The target was an antibiotic biosynthesis monooxygenase from Acrocarpospora, and the binder was a nanobody.

Target sequence: MPNIGLIARIEAKPEYAEQVAKLLRDAVALAHEEDFTVHWYAFRESETTFGLFDTFNNEDGRTSHMEGKIARALLGAADTMLAEPPDIRPVDLLGTK

Starting nanobody: QVQLVESGGGSVQPGGSLRLSCVVSGYIGSLHAMGWFRQVPGKGLEWVSGINLDFGPTYYADSVKGRFTISQDNAKNTVYLQMNSLKPEDTAMYYCAAWRTGSFRPSRANYWGKGTQVTVSS

Predicted starting complex, target first:
């Protein structure tokens, strides 16, 4: 049962909004390769605003995710496609269903 | 309460180097990001660099990429800005900022230092 997580807020440049959406949709396959990532949700709040919510059993799993292909793809795209650096924070899970 | 104290500013010739330090005092457990801004009198605040304190990613304005490096030393509660290949246009008051989020927006900064002057001239 996961007990920690990660949230990210991603603001795309307007001209790159659909490319960011595609990057996140394509990342689903990469998330399935990550045994240490228990849940992985990518979502769109508005035309240019996106988010991630990921869960892990422990800090080693979260660290492995941040060193993984998804994190590298997002951070590598930040200068070109994002209006600002992504807001990435750890969280403790208070409850799950 | 958190306090940020910058140091390391000064005068240097073009092509020179300086290292700025931002020492954090008080309760730092709520901080997730730190960064640097700069301001020339009569101009707006310009974002320079930021670091995610939790995971380590670093970010730079295009004007300083390849010349400036941001880093942290958690044992000393300090964030550094190593400034190499300095140019006259880098002359500004440099401010350290800290966030309780992973954001680097100046309007969202929770704490600011008082600044340290950097002057690059012959």
């Amino acid at each position: 049962m996961p007990n920690i997580g990660l949230i990210a807020r991603i603001e795309a440049k307007p001209e790159y909004a659909e490319q960011v959406a595609k990057l996140l949709r394509d990342a689903v396959a990469l998330a399935h390769e990550e045994d240490f990532t228990v849940h992985w949700y990518a979502f769109r709040e508005s035309e240019t605003t996106f988010g991630l919510f990921d869960t892990f059993n422990n800090e080693d799993g979260r660290t492995s995710h941040m060193e993984g292909k998804i994190a590298r793809a997002l951070l590598g795209a930040a200068d070109t496609m994002l209006a600002e650096p992504p807001d990435i924070r750890p969280v403790d899970l208070l409850g799950t269903k | 309460q958190v306090q940020l104290v910058e140091s390391g500013g000064g005068s240097v010739q073009p092509g020179g180097s300086l290292r700025l330090s931002c020492v954090v005092s008080g309760y730092i457990g709520s901080l997730h990001a730190m960064g640097w801004f700069r301001q020339v009198p009569g101009k707006g605040l310009e974002w320079v660099s930021g670091i995610n304190l939790d995971f380590g990613p670093t970010y730079y304005a295009d004007s300083v990429k390849g010349r400036f490096t941001i880093s942290q030393d958690n044992a000393k509660n300090t964030v550094y800005l190593q400034m190499n290949s300095l140019k006259p246009e880098d002359t500004a008051m440099y401010y350290c900022a800290a966030w309780r989020t992973g954001s680097f927006r100046p309007s969202r900064a929770n704490y600011w230092g008082k600044g340290t002057q950097v002057t690059v001239s012959s």

The site centred on target residues Glu84 to Pro90, a loop running into a strand. Leu6, Arg9 and Glu11 contributed from another strand, and Arg62, Met66, Leu75 and Asp79 from helices. Numbering is sequential along each chain, without an antibody scheme.

All structures and effects on binding were computed, not measured. Each candidate was compared with the parent sequence, meaning the best design so far.

## Candidate 1: Y59T+F104M

Under Y59T+F104M, predicted affinity fell sharply. The binder's Tyr59 (CDR2) had rested against target Leu75, Pro85 and Pro86, and its Phe104 (CDR3) against Pro85. Aromatic rings pack well on prolines, and both were removed. The candidate had no reliable pose, and neither edit could be blamed alone.

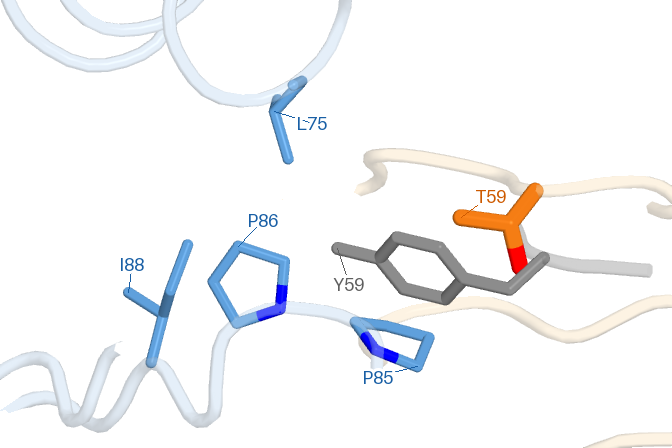
Y59T near Leu75, Pro85, Pro86 and Ile88, with the old side chain gray, the new one orange and target residues blue. Throughout, dashed lines are the polar contacts of just the one model drawn; the text follows the consensus of the predictions, so the two can differ.

## Candidate 2: G102N

Against the parent sequence, G102N was predicted to bind far worse. The backbone of Gly102 (CDR3) had hydrogen-bonded to target Asp87. No dependable complex emerged with asparagine, perhaps because that close approach needed glycine's small size or backbone freedom.

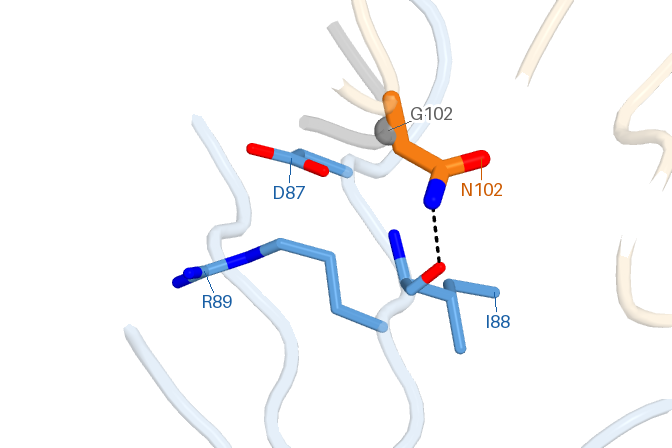
G102N near target Asp87, Ile88 and Arg89.

## Candidate 3: N52G+S103I

For predicted binding, N52G+S103I was strongly unfavorable. Asn52 (CDR2) had hydrogen-bonded to the backbone of target Ile88, while Ser103 (CDR3) only grazed Asp87. Glycine has no side chain to make that bond, and isoleucine added nonpolar bulk near an acid. Either could explain the uncertain pose.

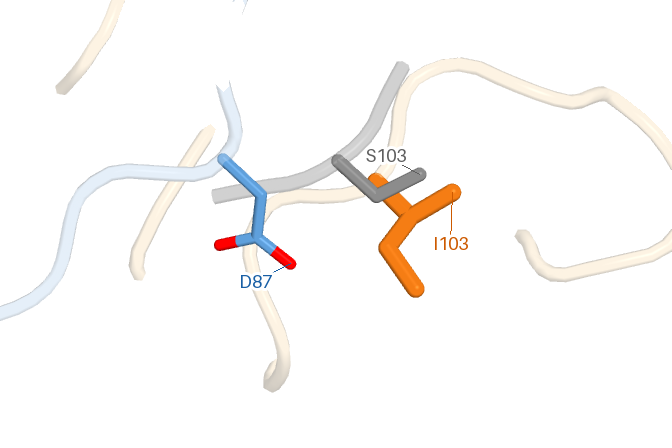
S103I laid onto the parent's pose, beside target Asp87.

## Candidate 4: N52G+S103R

N52G+S103R was evaluated, and the computed call was strongly unfavorable. The Asn52 side chain was again removed. Arginine at binder position 103 might in principle have paired with target Asp87, but no credible pose supported this.

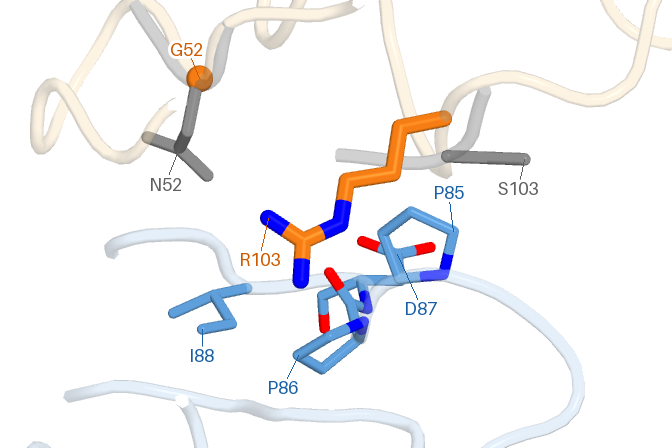
N52G+S103R laid onto the parent's pose, near target Pro85, Pro86, Asp87 and Ile88.

## Candidate 5: F55L+R105D

With F55L+R105D, modelled affinity dropped steeply. Phe55 (CDR2) had nestled among target Leu6, Arg62, Met66, Ile88, Arg89 and Pro90. Arg105 (CDR3) had formed a salt bridge with target Glu84, despite lying near the like-charged Arg9. Leucine offered less surface and aspartate might have repelled Glu84, but their effects were inseparable and the placement was unresolved.

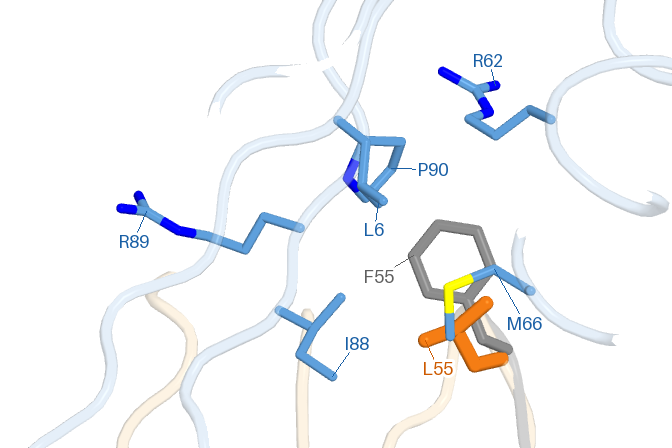
F55L laid onto the parent's pose, among target Leu6, Arg62, Met66, Ile88, Arg89 and Pro90.

## Candidate 6: S103R

S103R alone was predicted to be far worse than the parent sequence. Serine's light touch on target Asp87 gave way to an uncertain pose, so arginine was damaging even with Asn52 intact. Together with the isoleucine candidate, this hinted at limited room.

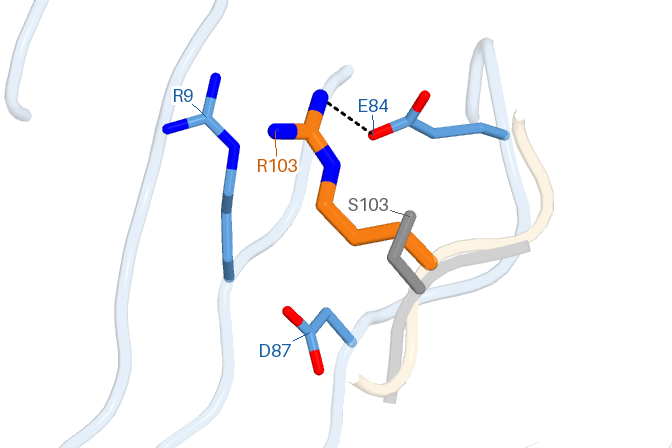
S103R near target Arg9, Glu84 and Asp87.

## Candidate 7: N52E

The modelled effect of N52E was highly unfavorable, and no trustworthy pose remained. Asparagine's amide can donate a hydrogen bond, whereas the longer, charged glutamate cannot. Like glycine, it probably failed to preserve the link to target Ile88.

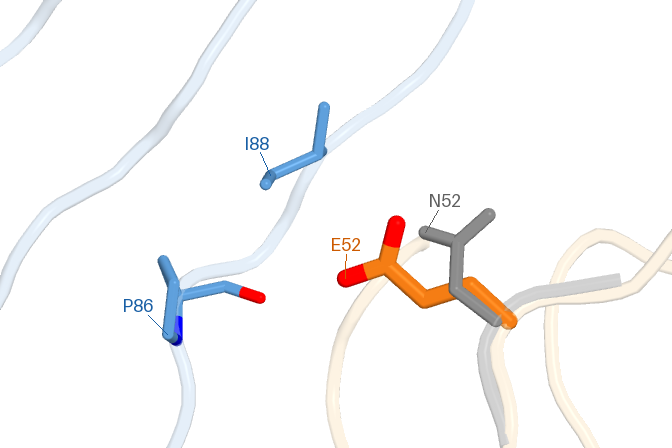
N52E laid onto the parent's pose, near target Pro86 and Ile88.

## Candidate 8: F55Y+F104M

F55Y+F104M was assessed as very unfavorable for predicted binding. It added a hydroxyl to the binder ring lying against target Leu6, Met66 and Ile88, and swapped the ring on Pro85 for a flexible chain. The pose was too uncertain to show which mattered.

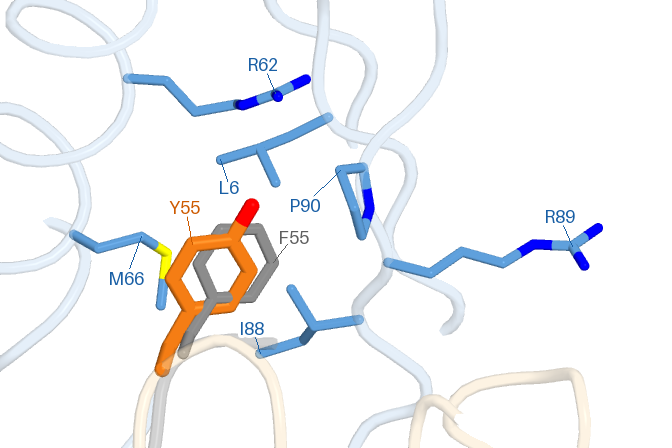
F55Y among target Leu6, Arg62, Met66, Ile88, Arg89 and Pro90.

## Candidate 9: F55Y

Under F55Y alone, expected affinity went far down. One added hydroxyl was enough to leave the complex without a reliable pose. This suggested that the largely nonpolar pocket around Phe55 lacked either room or a polar partner for it.

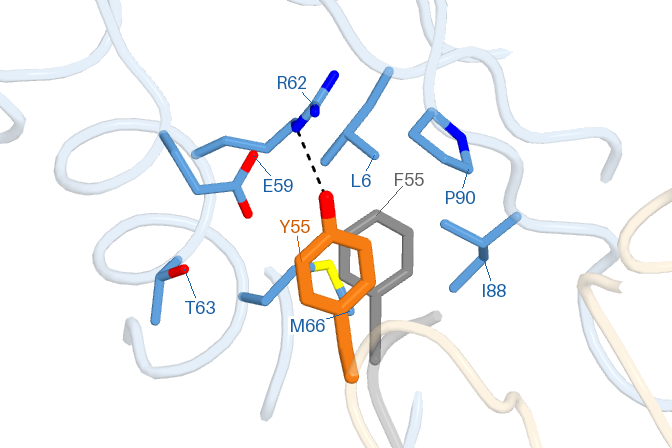
F55Y near target Leu6, Glu59, Arg62, Thr63, Met66, Ile88 and Pro90.

## Candidate 10: F55R

Relative to the parent sequence, F55R was computed to bind far worse, with no settled placement. It put a positive charge where the ring had met nonpolar surface and target Arg62 and Arg89. Lost packing and repulsion were both plausible causes.

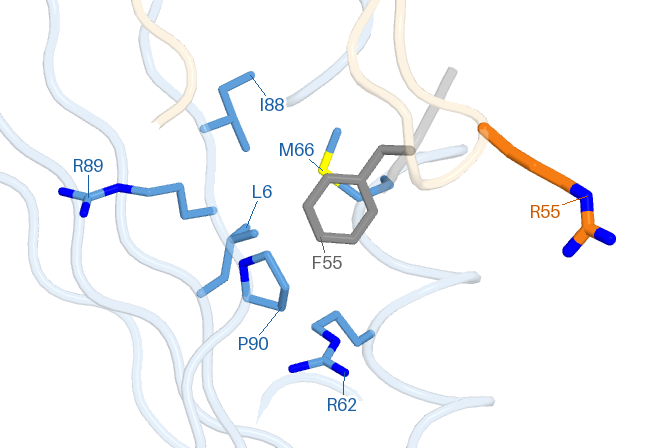
F55R laid onto the parent's pose, among target Leu6, Arg62, Met66, Ile88, Arg89 and Pro90.

## Candidate 11: F55P+G102R

For predicted binding, F55P+G102R was strongly unfavorable. Proline removed the pocket-filling ring and constrained CDR2, while arginine added bulk where the binder's backbone had met target Asp87. Either could have accounted for the lack of a dependable pose.

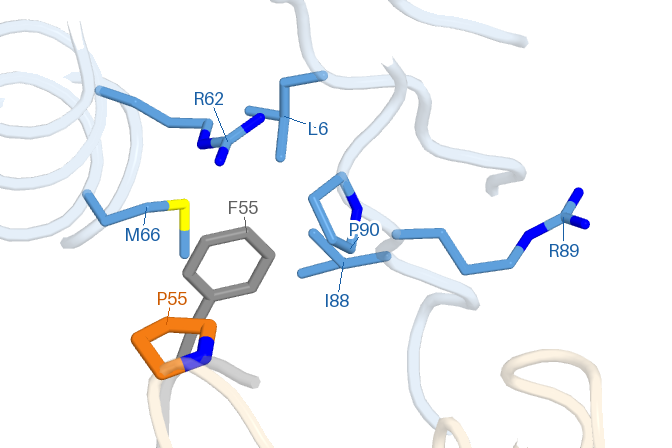
F55P laid onto the parent's pose, among target Leu6, Arg62, Met66, Ile88, Arg89 and Pro90.

## Candidate 12: I28T+W99S

I28T+W99S was evaluated, and the predicted effect was favorable. Neither position 28 (CDR1) nor 99 (CDR3) touched the target consistently, before or after, but the binder's Ser103 gained packing against target Asp87. The smaller, more polar residues may have let the loops settle differently, although the contacts established neither the cause nor which edit helped. Both were carried forward as the new parent sequence.

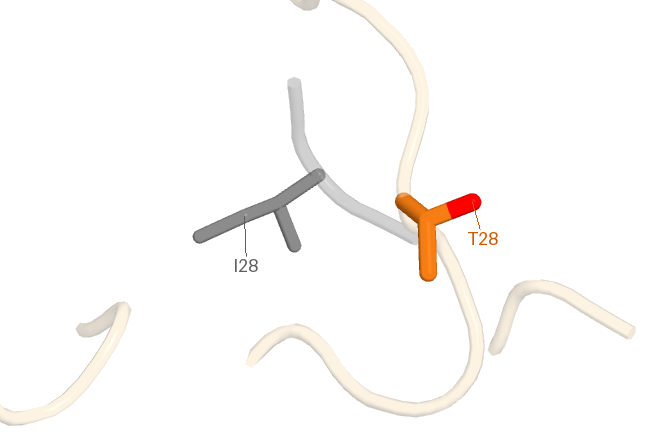
I28T with the old binder laid onto the new pose, and no target residue close enough to draw.

## Candidate 13: Y59T

Under Y59T, predicted affinity fell far below that of the new parent sequence. Tyrosine had covered target Pro85 and Pro86, but threonine reached only Pro85. The binder also lost Trp47's packing on Pro85, Thr101's on Arg89 and Arg105's salt bridge with Glu84.

A new hydrogen bond from Ser103 to the target's Pro85 backbone, and packing of Arg105 on that proline, did not compensate. The tyrosine ring therefore seemed to help seat the wider interface.

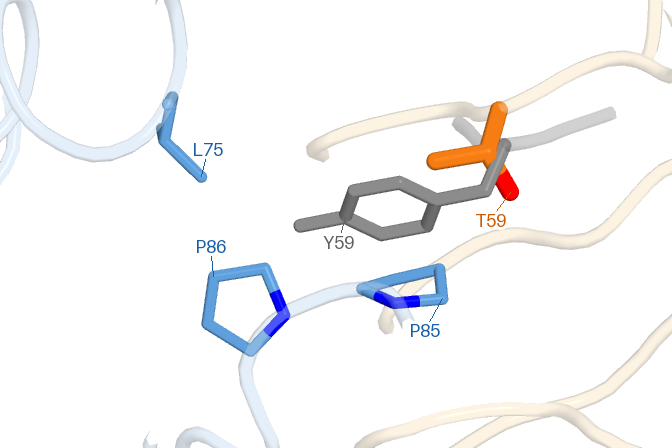
Y59T near target Leu75, Pro85 and Pro86.

## Candidate 14: F55V+T101W

Compared with the parent sequence, F55V+T101W was modelled as far worse. Valine offered little to replace the ring's contacts with target Leu6, Arg62, Met66, Ile88 and Pro90. Tryptophan was much bulkier than Thr101 (CDR3), which had leaned on target Arg89. The pose was unreliable and neither edit was isolated.

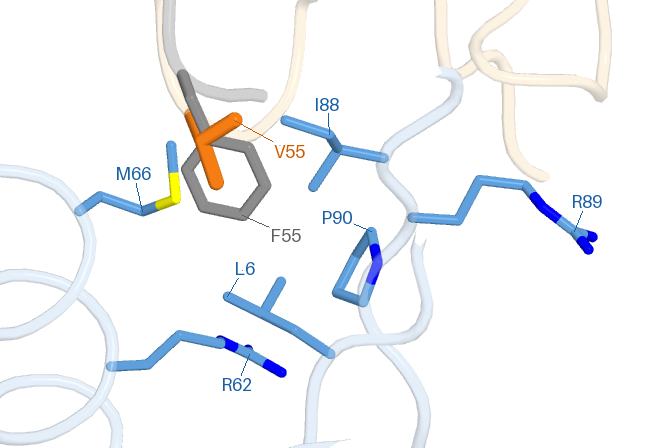
F55V among target Leu6, Arg62, Met66, Ile88, Arg89 and Pro90.

## Candidate 15: G102Q+F104W

The computed effect of G102Q+F104W was highly unfavorable, with no credible pose. Both binder residues grew, one beside target Asp87 and one against Pro85. This fitted a need for glycine at 102, so tryptophan at 104 could not be judged separately.

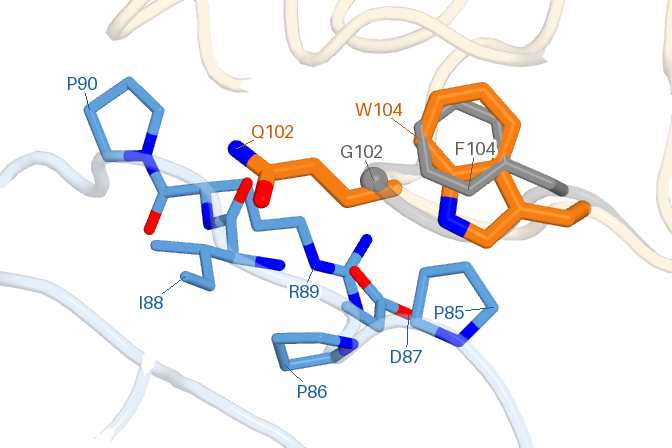
G102Q+F104W laid onto the parent's pose, along target Pro85 to Pro90.

## Candidate 16: R108E

R108E was assessed as favorable for predicted binding. Arg108 (CDR3) had made no lasting target contact, whereas glutamate formed a salt bridge with target Arg9. It also lay near the like-charged Asp87, but the new pairing apparently outweighed that cost. The edit was kept.

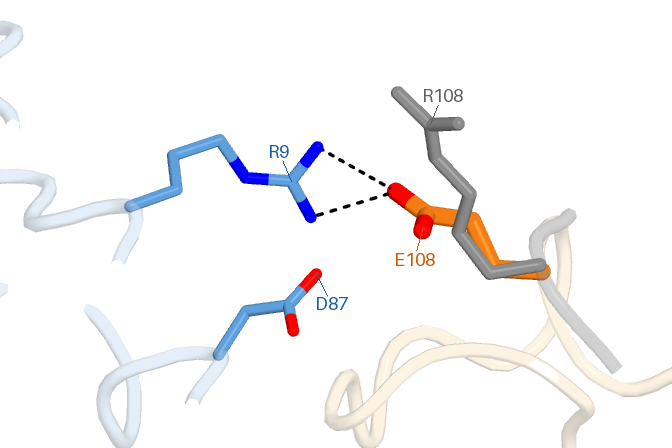
R108E near target Arg9 and Asp87.

## The final design

The best design carried I28T+W99S+R108E. It was predicted to bind far better than the starting nanobody, with a confidently modelled interface.

Final nanobody: QVQLVESGGGSVQPGGSLRLSCVVSGYTGSLHAMGWFRQVPGKGLEWVSGINLDFGPTYYADSVKGRFTISQDNAKNTVYLQMNSLKPEDTAMYYCAASRTGSFRPSEANYWGKGTQVTVSS

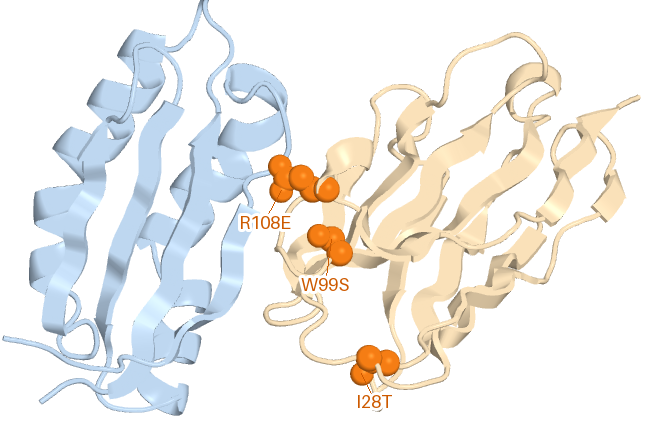
The final complex, with the target pale blue, the binder pale orange and side chains differing from the start as orange spheres.

## What the target wants from a binder

The predictions favored keeping four binder residues: Phe55 in the mostly nonpolar pocket, Tyr59 across the target's prolines, Asn52 bonded to the Ile88 backbone, and Gly102 close to Asp87. They also favored a small serine at 103, an acid at 108 facing target Arg9, and Thr28 with Ser99 as a pair.

Thr101, Phe104 and Arg105 supported the modelled interface but were never edited alone. The binder's His32, Trp47, Asp54 and Pro57 added packing and Lys65 paired with target Asp79, though none was varied.

The predictions argued against a hydroxyl or positive charge at 55, shrinking the ring at 59, losing the amide at 52, and adding bulk at 102 or 103.